A flat patch of beta-barrel wall is a hard place to bind. Neighboring side chains on a strand tend to point to opposite faces, so a binder meets a shallow surface with few pockets. The site here, on a cyanophage outer membrane protein-like beta-barrel domain, mixes aromatic rings, small residues, exposed strand backbone and charges of both signs. A binder must cover the rings, satisfy the polar groups and avoid setting like charges against each other. The starting binder is a nanobody, a single antibody domain that makes most of its contacts through its CDR loops. The structures and binding effects described here are all computed; none is a laboratory measurement.

Target sequence: MIKVLAVAVSGVLAGSAAWAGPYVNVENNAGYSGGDYLGATTDFHVGFEGAQDVYSYYVQGGPAYSSPQGEDGEFELSGKIGGNVQATDQFGVYGELSFITADEDPSVGSKIGVKYSF
Starting nanobody sequence: QVQLQESGGGLVQPGGSLRLSCAASGSDFEKYLFGWYRQAPGKQREQVATINSVGYTGYADSVKGRFTISRDNAKNTVYLQMNSLKPEDTAVYYCNAVLVRDPGDFDSSWGQGTQVTVSS

Computed backbone of the complex, before any changes:
Amino acid sequence: MIKVLAVAVSGVLAGSAAWAGPYVNVENNAGYSGGDYLGATTDFHVGFEGAQDVYSYYVQGGPAYSSPQGEDGEFELSGKIGGNVQATDQFGVYGELSFITADEDPSVGSKIGVKYSF
Amino acid sequence: QVQLQESGGGLVQPGGSLRLSCAASGSDFEKYLFGWYRQAPGKQREQVATINSVGYTGYADSVKGRFTISRDNAKNTVYLQMNSLKPEDTAVYYCNAVLVRDPGDFDSSWGQGTQVTVSS
């Protein structure tokens, strides 16, 4: 998993010219279980994105307001980096690493997937 | 997934101008990063201009100052204004659209290409 993501990211960075440039992103992600609200995180990110040929990438980070249900919210630091490869007109591969800080250990996430477009 | 159709290519003399259009069909046009690429016979395809969802643009050194990329979100169309054309600009020009930041929904689509020929 880590080697596959590292190769995909390295390929994007090594083979691409990133002319697309900067962006800002404010996003709220709320969680529910069986209709019960679990809490939300609001990210206030700046980032950079780019694409060349079959490759594309993004990196973003900034403050995050984490407000678990029934608890006081706190500001944390969060970020993510991801990339995509359109291997054929119908077949793509993507990956993402993400993190958010917390009082104890940071939460780290990963995503790897394939997409087939009919 | 977005469908792309280029138009506006043709034969032009050195020093002339052409405006390429890339009409997009599908949803979420404003979220896409667009690029114009070109490929001459026997050469690798090269990226000549890009424009991201917020309008930030980039250009290859070989076309900077002569080419201008723009987008019209109301018409779902991307343009490449090409001025001061040179024989070296002769190529098939391709439009590309990428939905970058939604990994499960990422999309990369290409048009069929339009020929630009700069010749005396």

Residues are numbered sequentially along each chain, not by an antibody scheme. In the starting model, the nanobody's CDR3 does much of the work. Val100 lies against the target's Ser56, Tyr57 and Tyr58, Arg101 forms a salt bridge with the target's Glu49, and Phe106 covers a patch that includes the target's Asn84 and Tyr94. CDR2 adds Thr50 against the target's Trp19 and Tyr56 against its Gly21 and Pro22. This is the first parent sequence.

The first step makes four replacements, Ser53→Phe/Val54→Pro in CDR2 and Asp105→His/Phe106→Val in CDR3. Predicted binding is greatly reduced, and the parent sequence stays. Phe106 touches the target's Asn84, Val85, Gln86, Gly92 and Tyr94, whereas Val106 keeps only Asn84 and Tyr94. Phe53 finds no steady partner, though Pro54 gains contact with the target's Tyr23. The smaller side chain at 106 probably covers too little surface, but the four changes cannot be separated.

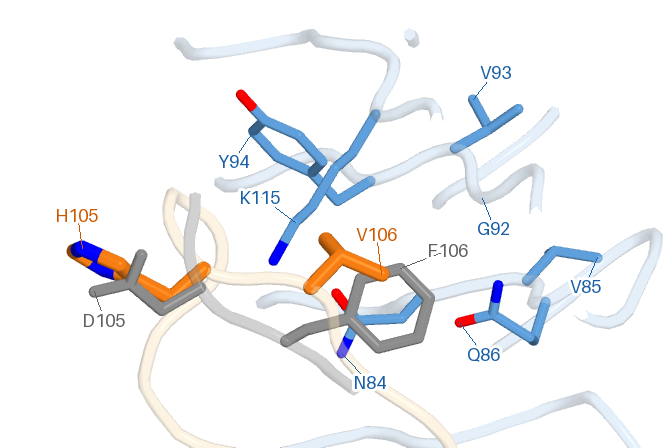
Close-up of Phe106→Val and Asp105→His near the target's Asn84, Gln86, Tyr94 and Lys115, with the old side chains in gray, the new ones in orange and the target's residues in blue. Throughout, dashed lines are the polar contacts of just the one model drawn; only those that persist from model to model count as bonds in the text.

The second step pairs Gly58→Ala in CDR2 with Val100→Ile in CDR3. The pair is predicted to strengthen binding and becomes the new parent sequence. Ala58 now rests against the target's Trp19, which Gly58 only grazed. Ile100 keeps Val100's contacts with the target's Ser56, Tyr57 and Tyr58, along with the backbone hydrogen bond to Asn84, and adds contact with Glu49. Both changes add a little nonpolar surface, a plausible reason for the gain, though their shares are unknown.

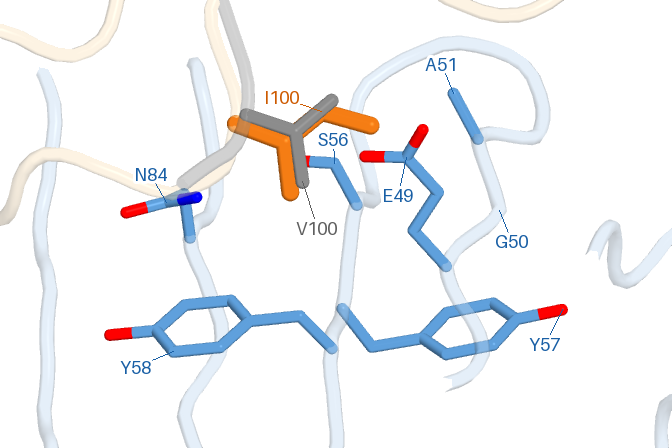
Close-up of Val100→Ile beside the target's Glu49, Ser56, Tyr57, Tyr58 and Asn84.

The third step combines Ala58→Gly with Ser108→Leu, the latter near the end of CDR3. The double mutant underperforms its parent in silico and is set aside. Gly58 gives up the contact with the target's Trp19. Leu108 keeps contact with the target's Gln86 and adds Val54, so it gains nonpolar contact but brings no polar group to the exposed backbone nearby. The lost Trp19 contact may contribute, but the pair does not show which change costs more.

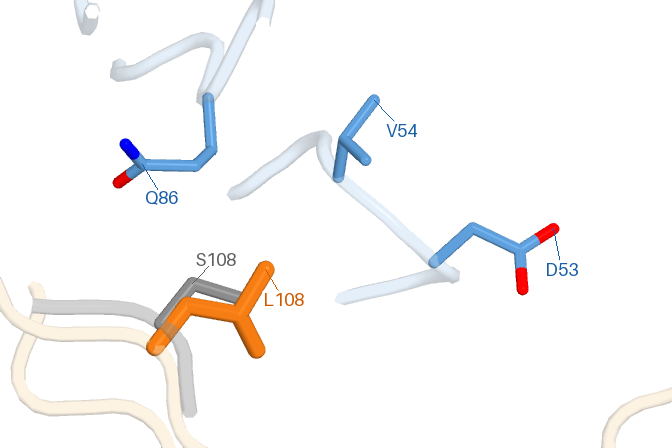
Close-up of Ser108→Leu near the target's Asp53, Val54 and Gln86.

The fourth step is a single replacement at the same CDR3 position, Ser108→Asn. By the model, the nanobody is more likely to bind, and Asn108 enters the parent sequence. Ser108 only touches the target's Gln86; Asn108 keeps that contact, and its side chain also hydrogen-bonds to the backbone of the target's Asp53. That new bond is the likely source of the gain, which comes despite the loss of two contacts elsewhere, Pro103 with the target's Glu96 and Phe106 with Gln86.

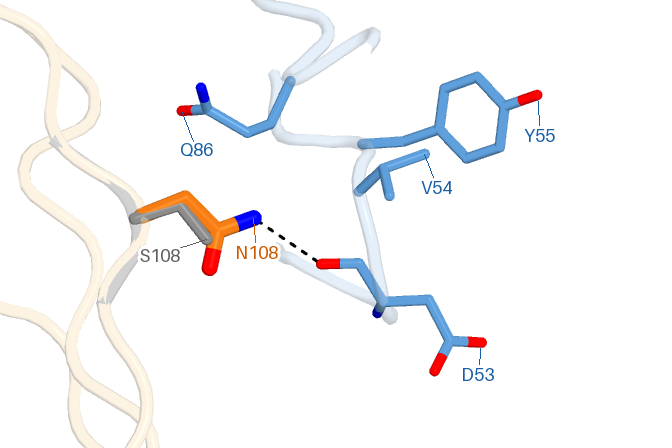
Close-up of Ser108→Asn near the target's Asp53, Val54, Tyr55 and Gln86.

The fifth step joins Tyr56→Phe in CDR2 to Phe106→Ile in CDR3. It is predicted to destabilize the complex strongly, so the parent sequence is kept. Phe56 holds the same contacts as Tyr56, with the target's Gly21 and Pro22. Ile106 loses contact with the target's Val85 and Gly92, gains Lys115 and keeps its backbone hydrogen bond to Lys115. Elsewhere, Ile100 loses the target's Glu49 and Pro103 loses Lys111. The lost contacts fit the direction of the result, but not clearly its size.

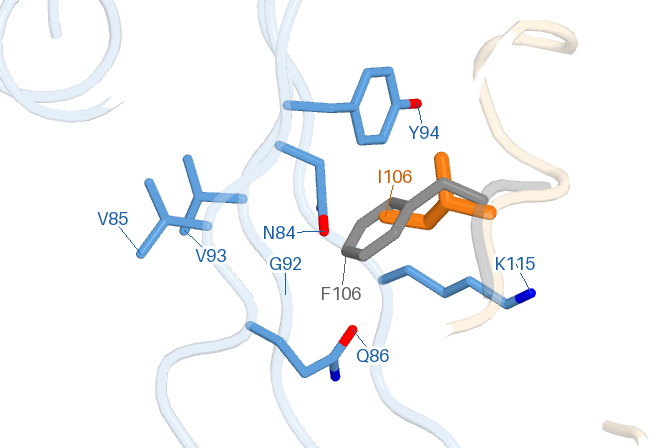
Close-up of Phe106→Ile near the target's Asn84, Val85, Gly92, Tyr94 and Lys115.

The sixth step returns to position 108 with Asn108→Tyr. Predicted binding is sharply reduced, and Asn108 remains. Tyr108 still hydrogen-bonds to the backbone of the target's Asp53 and touches more of the target than before, adding Asp53 and Val54 to Gln86. Yet Ile100, elsewhere in CDR3, loses its backbone hydrogen bond to the target's Asn84 and its contact with Glu49. The bulkier side chain may disturb the rest of the loop, so a gain at one position is paid for at another.

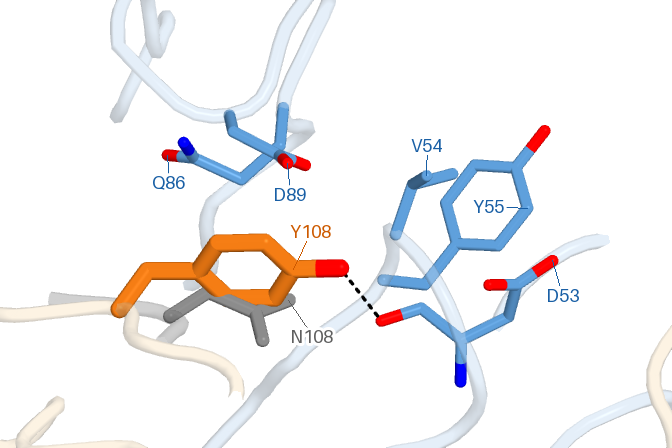
Close-up of Asn108→Tyr near the target's Asp53, Val54, Tyr55, Gln86 and Asp89.

The seventh step makes two replacements, Tyr59→Glu at the edge of CDR2 and Ile100→Thr in CDR3. Together they are predicted to weaken binding, and neither is carried forward. Residue 59 makes only slight contact with the target's Trp19 before and after. Thr100 gains a hydrogen bond to the target's Glu49 and keeps the backbone bond to Asn84, but it loses contact with Ser56, Tyr57 and Tyr58. A small polar side chain probably suits this partly aromatic surface less well than Ile, although the effect of Glu59 is not isolated.

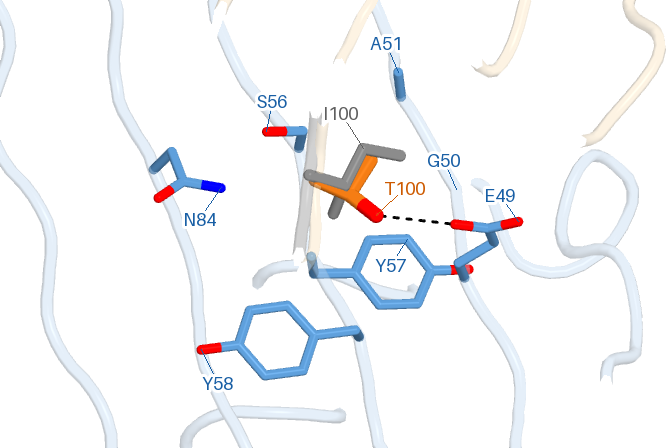
Close-up of Ile100→Thr beside the target's Glu49, Ser56, Tyr57, Tyr58 and Asn84.

The eighth step tests Phe106→Ile alone. It underperforms the parent sequence in silico, and Phe106 stays. Ile106 keeps the target's Asn84, Gly92 and Tyr94, along with the backbone hydrogen bond to Lys115; it trades contact with Val85 for contact with Lys115. The loss of an aromatic ring may matter in this parent, but the contacts change too little to settle the question. The drop is smaller than when Tyr56→Phe came with it.

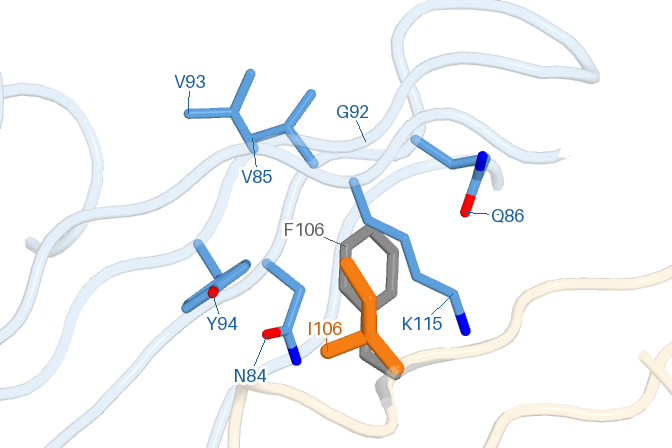
Close-up of Phe106→Ile alone, with the target's Asn84, Val85, Gly92, Tyr94 and Lys115.

The ninth step pairs Val54→Pro in CDR2 with Gly104→Ser in CDR3. Predicted binding is essentially unchanged, and the parent sequence is retained. Pro54 touches the target's Tyr23 just as Val54 does, and Ser104 makes the same slight contact with Tyr94 and Lys115 as Gly104. Asn52 gains a side-chain hydrogen bond to the backbone of the target's Gly21, without any visible benefit to the prediction. The near-identical contacts at the two altered positions are in keeping with the result.

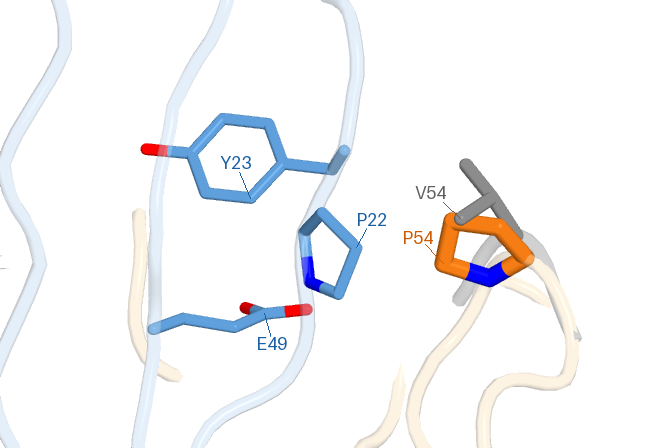
Close-up of Val54→Pro near the target's Pro22, Tyr23 and Glu49.

The tenth step makes four replacements, Ser53→Gly/Ala58→Gly in CDR2 and Arg101→Asp/Pro103→Leu in CDR3. The complex is predicted to be far less stable, and all four are dropped. Arg101 contacts the target's Tyr23 and Tyr58 and forms a salt bridge with Glu49; Asp101 loses all of this. Neighboring Asp102 gains a salt bridge with the target's Lys80 but comes close to the like-charged Glu96. Gly58 again loses Trp19, and Leu103 makes weaker contact than Pro103. Reversing the charge at 101 is a likely contributor, not a proven sole cause.

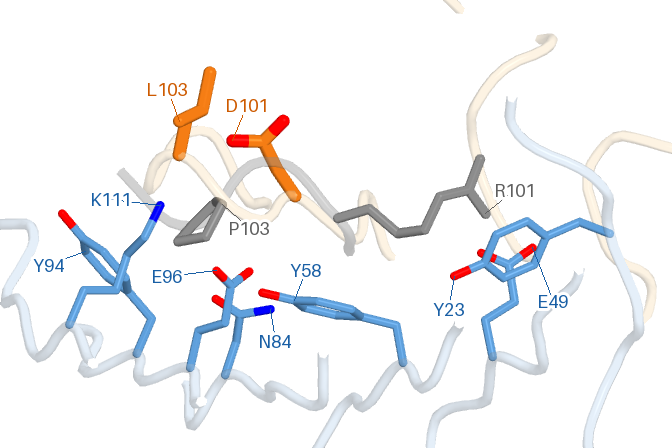
Close-up of Arg101→Asp and Pro103→Leu near the target's Tyr23, Glu49, Tyr58, Tyr94 and Lys111.

The eleventh step is Tyr56→Phe in CDR2, now on its own. The model sees no real difference in binding, and Tyr56 is kept. Both side chains lie against the target's Gly21 and Pro22, and Tyr56 shows no hydrogen bond to the target that Phe56 could lose. The ring seems to supply the contact here, with the hydroxyl adding little.

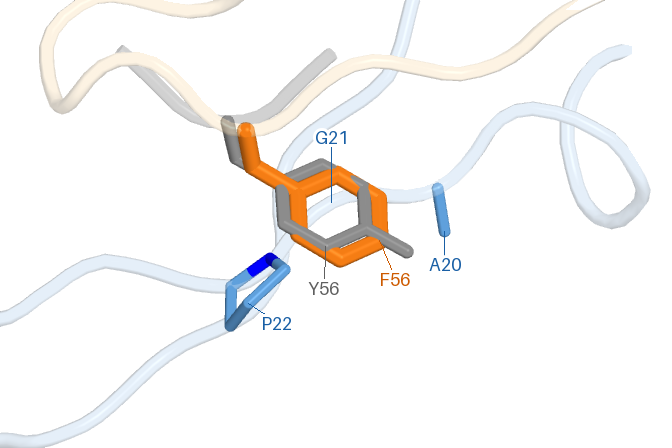
Close-up of Tyr56→Phe near the target's Ala20, Gly21 and Pro22.

The twelfth step is Phe106→Lys in CDR3. The replacement is predicted to weaken binding, so Phe106 remains. Lys106 keeps contact with the target's Asn84 and Tyr94 and the backbone hydrogen bond to Lys115, but loses Val85 and Gly92. Asp105 gains a salt bridge with the target's Lys115, and Gln1 a hydrogen bond to the backbone of Asp89, yet these do not rescue the prediction. A positive charge near Lys115, in place of a nonpolar ring, is a reasonable explanation.

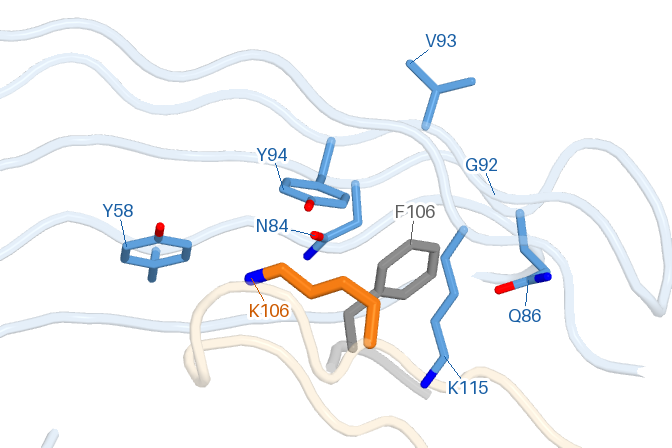
Close-up of Phe106→Lys near the target's Asn84, Gln86, Gly92, Tyr94 and Lys115.

The thirteenth step joins Ile100→Asp to Pro103→Tyr, both in CDR3. By the model, the nanobody is much less likely to bind, and the parent sequence stands. Asp100 hydrogen-bonds to the target's Ser56 and to the backbone of Tyr57, but sits close to Glu49, which carries the same charge. Tyr103 gains a hydrogen bond to the target's Glu96 and loses contact with Tyr94. Repulsion between Asp100 and Glu49 probably contributes, though the part played by Tyr103 is unknown.

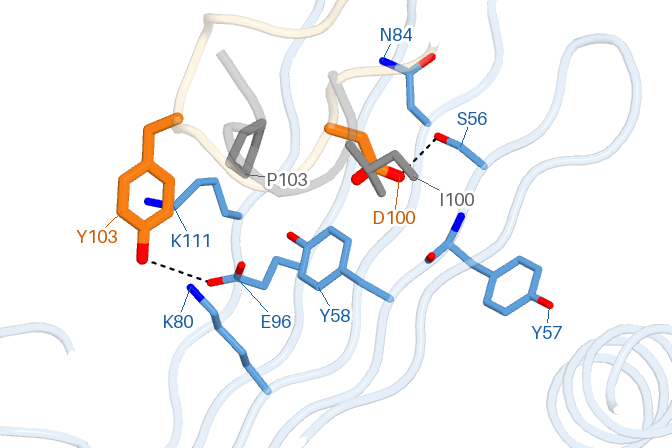
Close-up of Ile100→Asp and Pro103→Tyr near the target's Ser56, Tyr57, Tyr58, Asn84, Glu96 and Lys111.

The fourteenth step makes four replacements, Thr50→Phe/Val54→Ala in CDR2 and Gly104→Pro/Phe106→Ile in CDR3. The set outperforms its parent in silico, and all four changes are carried forward. Phe50 touches the target's Trp19, Ala20 and Gly50, where Thr50 reached only Trp19. Ala54 keeps contact with Tyr23, and Pro104 settles against Tyr94. Ile106 retains Tyr94 and the backbone hydrogen bond to Lys115, but loses Asn84. The broader nonpolar contact from Phe50 and Pro104 may outweigh that loss; the step does not isolate any one change.

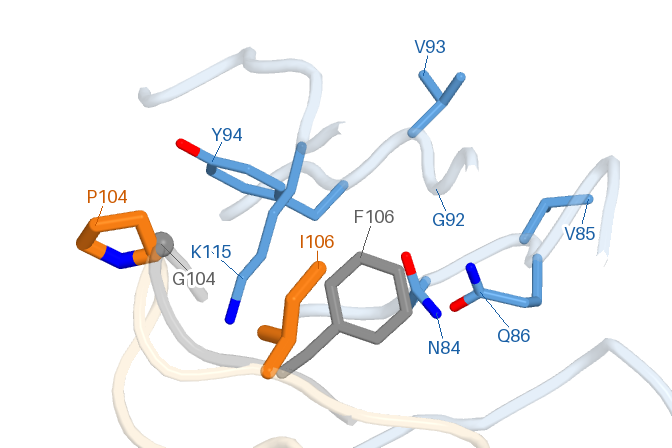
Close-up of Phe106→Ile and Gly104→Pro near the target's Asn84, Val85, Gly92, Tyr94 and Lys115.

The fifteenth step repeats Tyr56→Phe in the new parent sequence. Predicted binding again holds level, and Tyr56 is retained. Phe56 makes the same contacts with the target's Gly21 and Pro22, consistent with the earlier inference that the ring matters more than the hydroxyl.

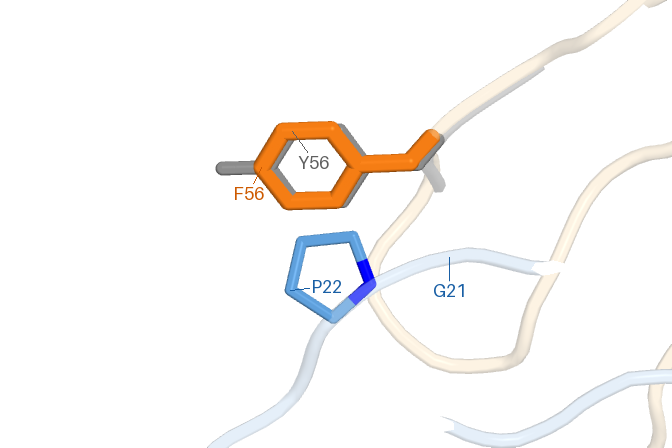
Close-up of Tyr56→Phe in the newer parent sequence, with the target's Gly21 and Pro22.

The sixteenth step makes four CDR3 replacements, Ile100→Leu/Arg101→Lys/Asp105→Trp/Asn108→Asp. Predicted binding is reduced, and the parent sequence is unchanged. Lys101 preserves the salt bridge with the target's Glu49 and the contacts with Tyr23 and Tyr58. Leu100 gains Tyr57 but loses Gly83 and Asn84, while Trp105 adds no more than slight contact with Lys115. Asp108 loses the side-chain hydrogen bond to the backbone of Asp53, a plausible part of the cost, though the four changes remain entangled.

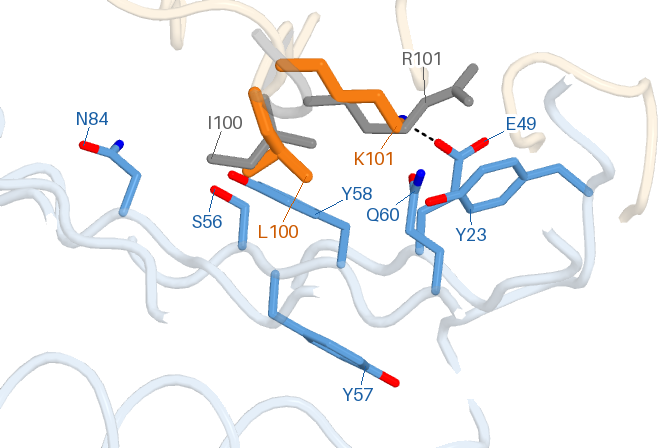
Close-up of Ile100→Leu and Arg101→Lys near the target's Tyr23, Glu49, Ser56, Tyr57, Tyr58 and Asn84.

The best design overall is therefore the one from the fourteenth step. It differs from the start by Thr50→Phe, Val54→Ala, Gly58→Ala, Val100→Ile, Gly104→Pro, Phe106→Ile and Ser108→Asn, and its predicted binding is much improved.

Final nanobody sequence: QVQLQESGGGLVQPGGSLRLSCAASGSDFEKYLFGWYRQAPGKQREQVAFINSAGYTAYADSVKGRFTISRDNAKNTVYLQMNSLKPEDTAVYYCNAVLIRDPPDIDNSWGQGTQVTVSS

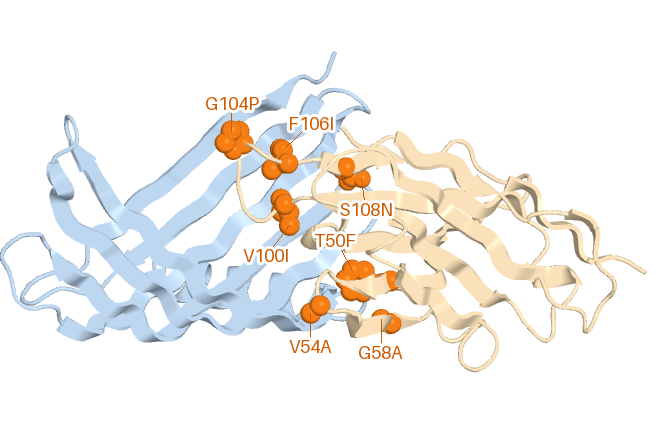
The whole final complex, with the target in pale blue, the nanobody in pale orange and the side chains that differ from the start as orange spheres.

The predictions favor a binder that matches each part of this site with a different kind of side chain. Near the target's Trp19, they favor nonpolar contact from CDR2: Ala at 58 rather than Gly, and probably Phe at 50, though both were tested only alongside other changes. At 56 an aromatic ring serves, and Tyr and Phe are interchangeable. Position 54 tolerates small nonpolar residues against Tyr23.

In CDR3, position 100 favors Ile against the target's Ser56 and Tyr58; Thr, Asp and Leu all appear in weaker combinations, and an acid there also faces Glu49. Position 101 favors a positive charge to pair with Glu49. Lys keeps that contact, but its own effect is unresolved. Position 108 gives the clearest lesson: Asn, small and able to hydrogen-bond to the backbone of Asp53, is favored over Ser and Tyr in single replacements, while Leu and Asp fare poorly in combinations. Position 106 depends on its surroundings. Phe is favored over Ile and Lys in the earlier parent sequence, yet Ile belongs to the best design alongside Phe50, Ala54 and Pro104.

What to avoid, by these predictions, is an acid near Glu49, a lysine at 106 near Lys115, and bulk at 108 that gains local contact at the expense of the rest of the loop. Counting new contacts is not enough; the whole interface has to keep its existing ones.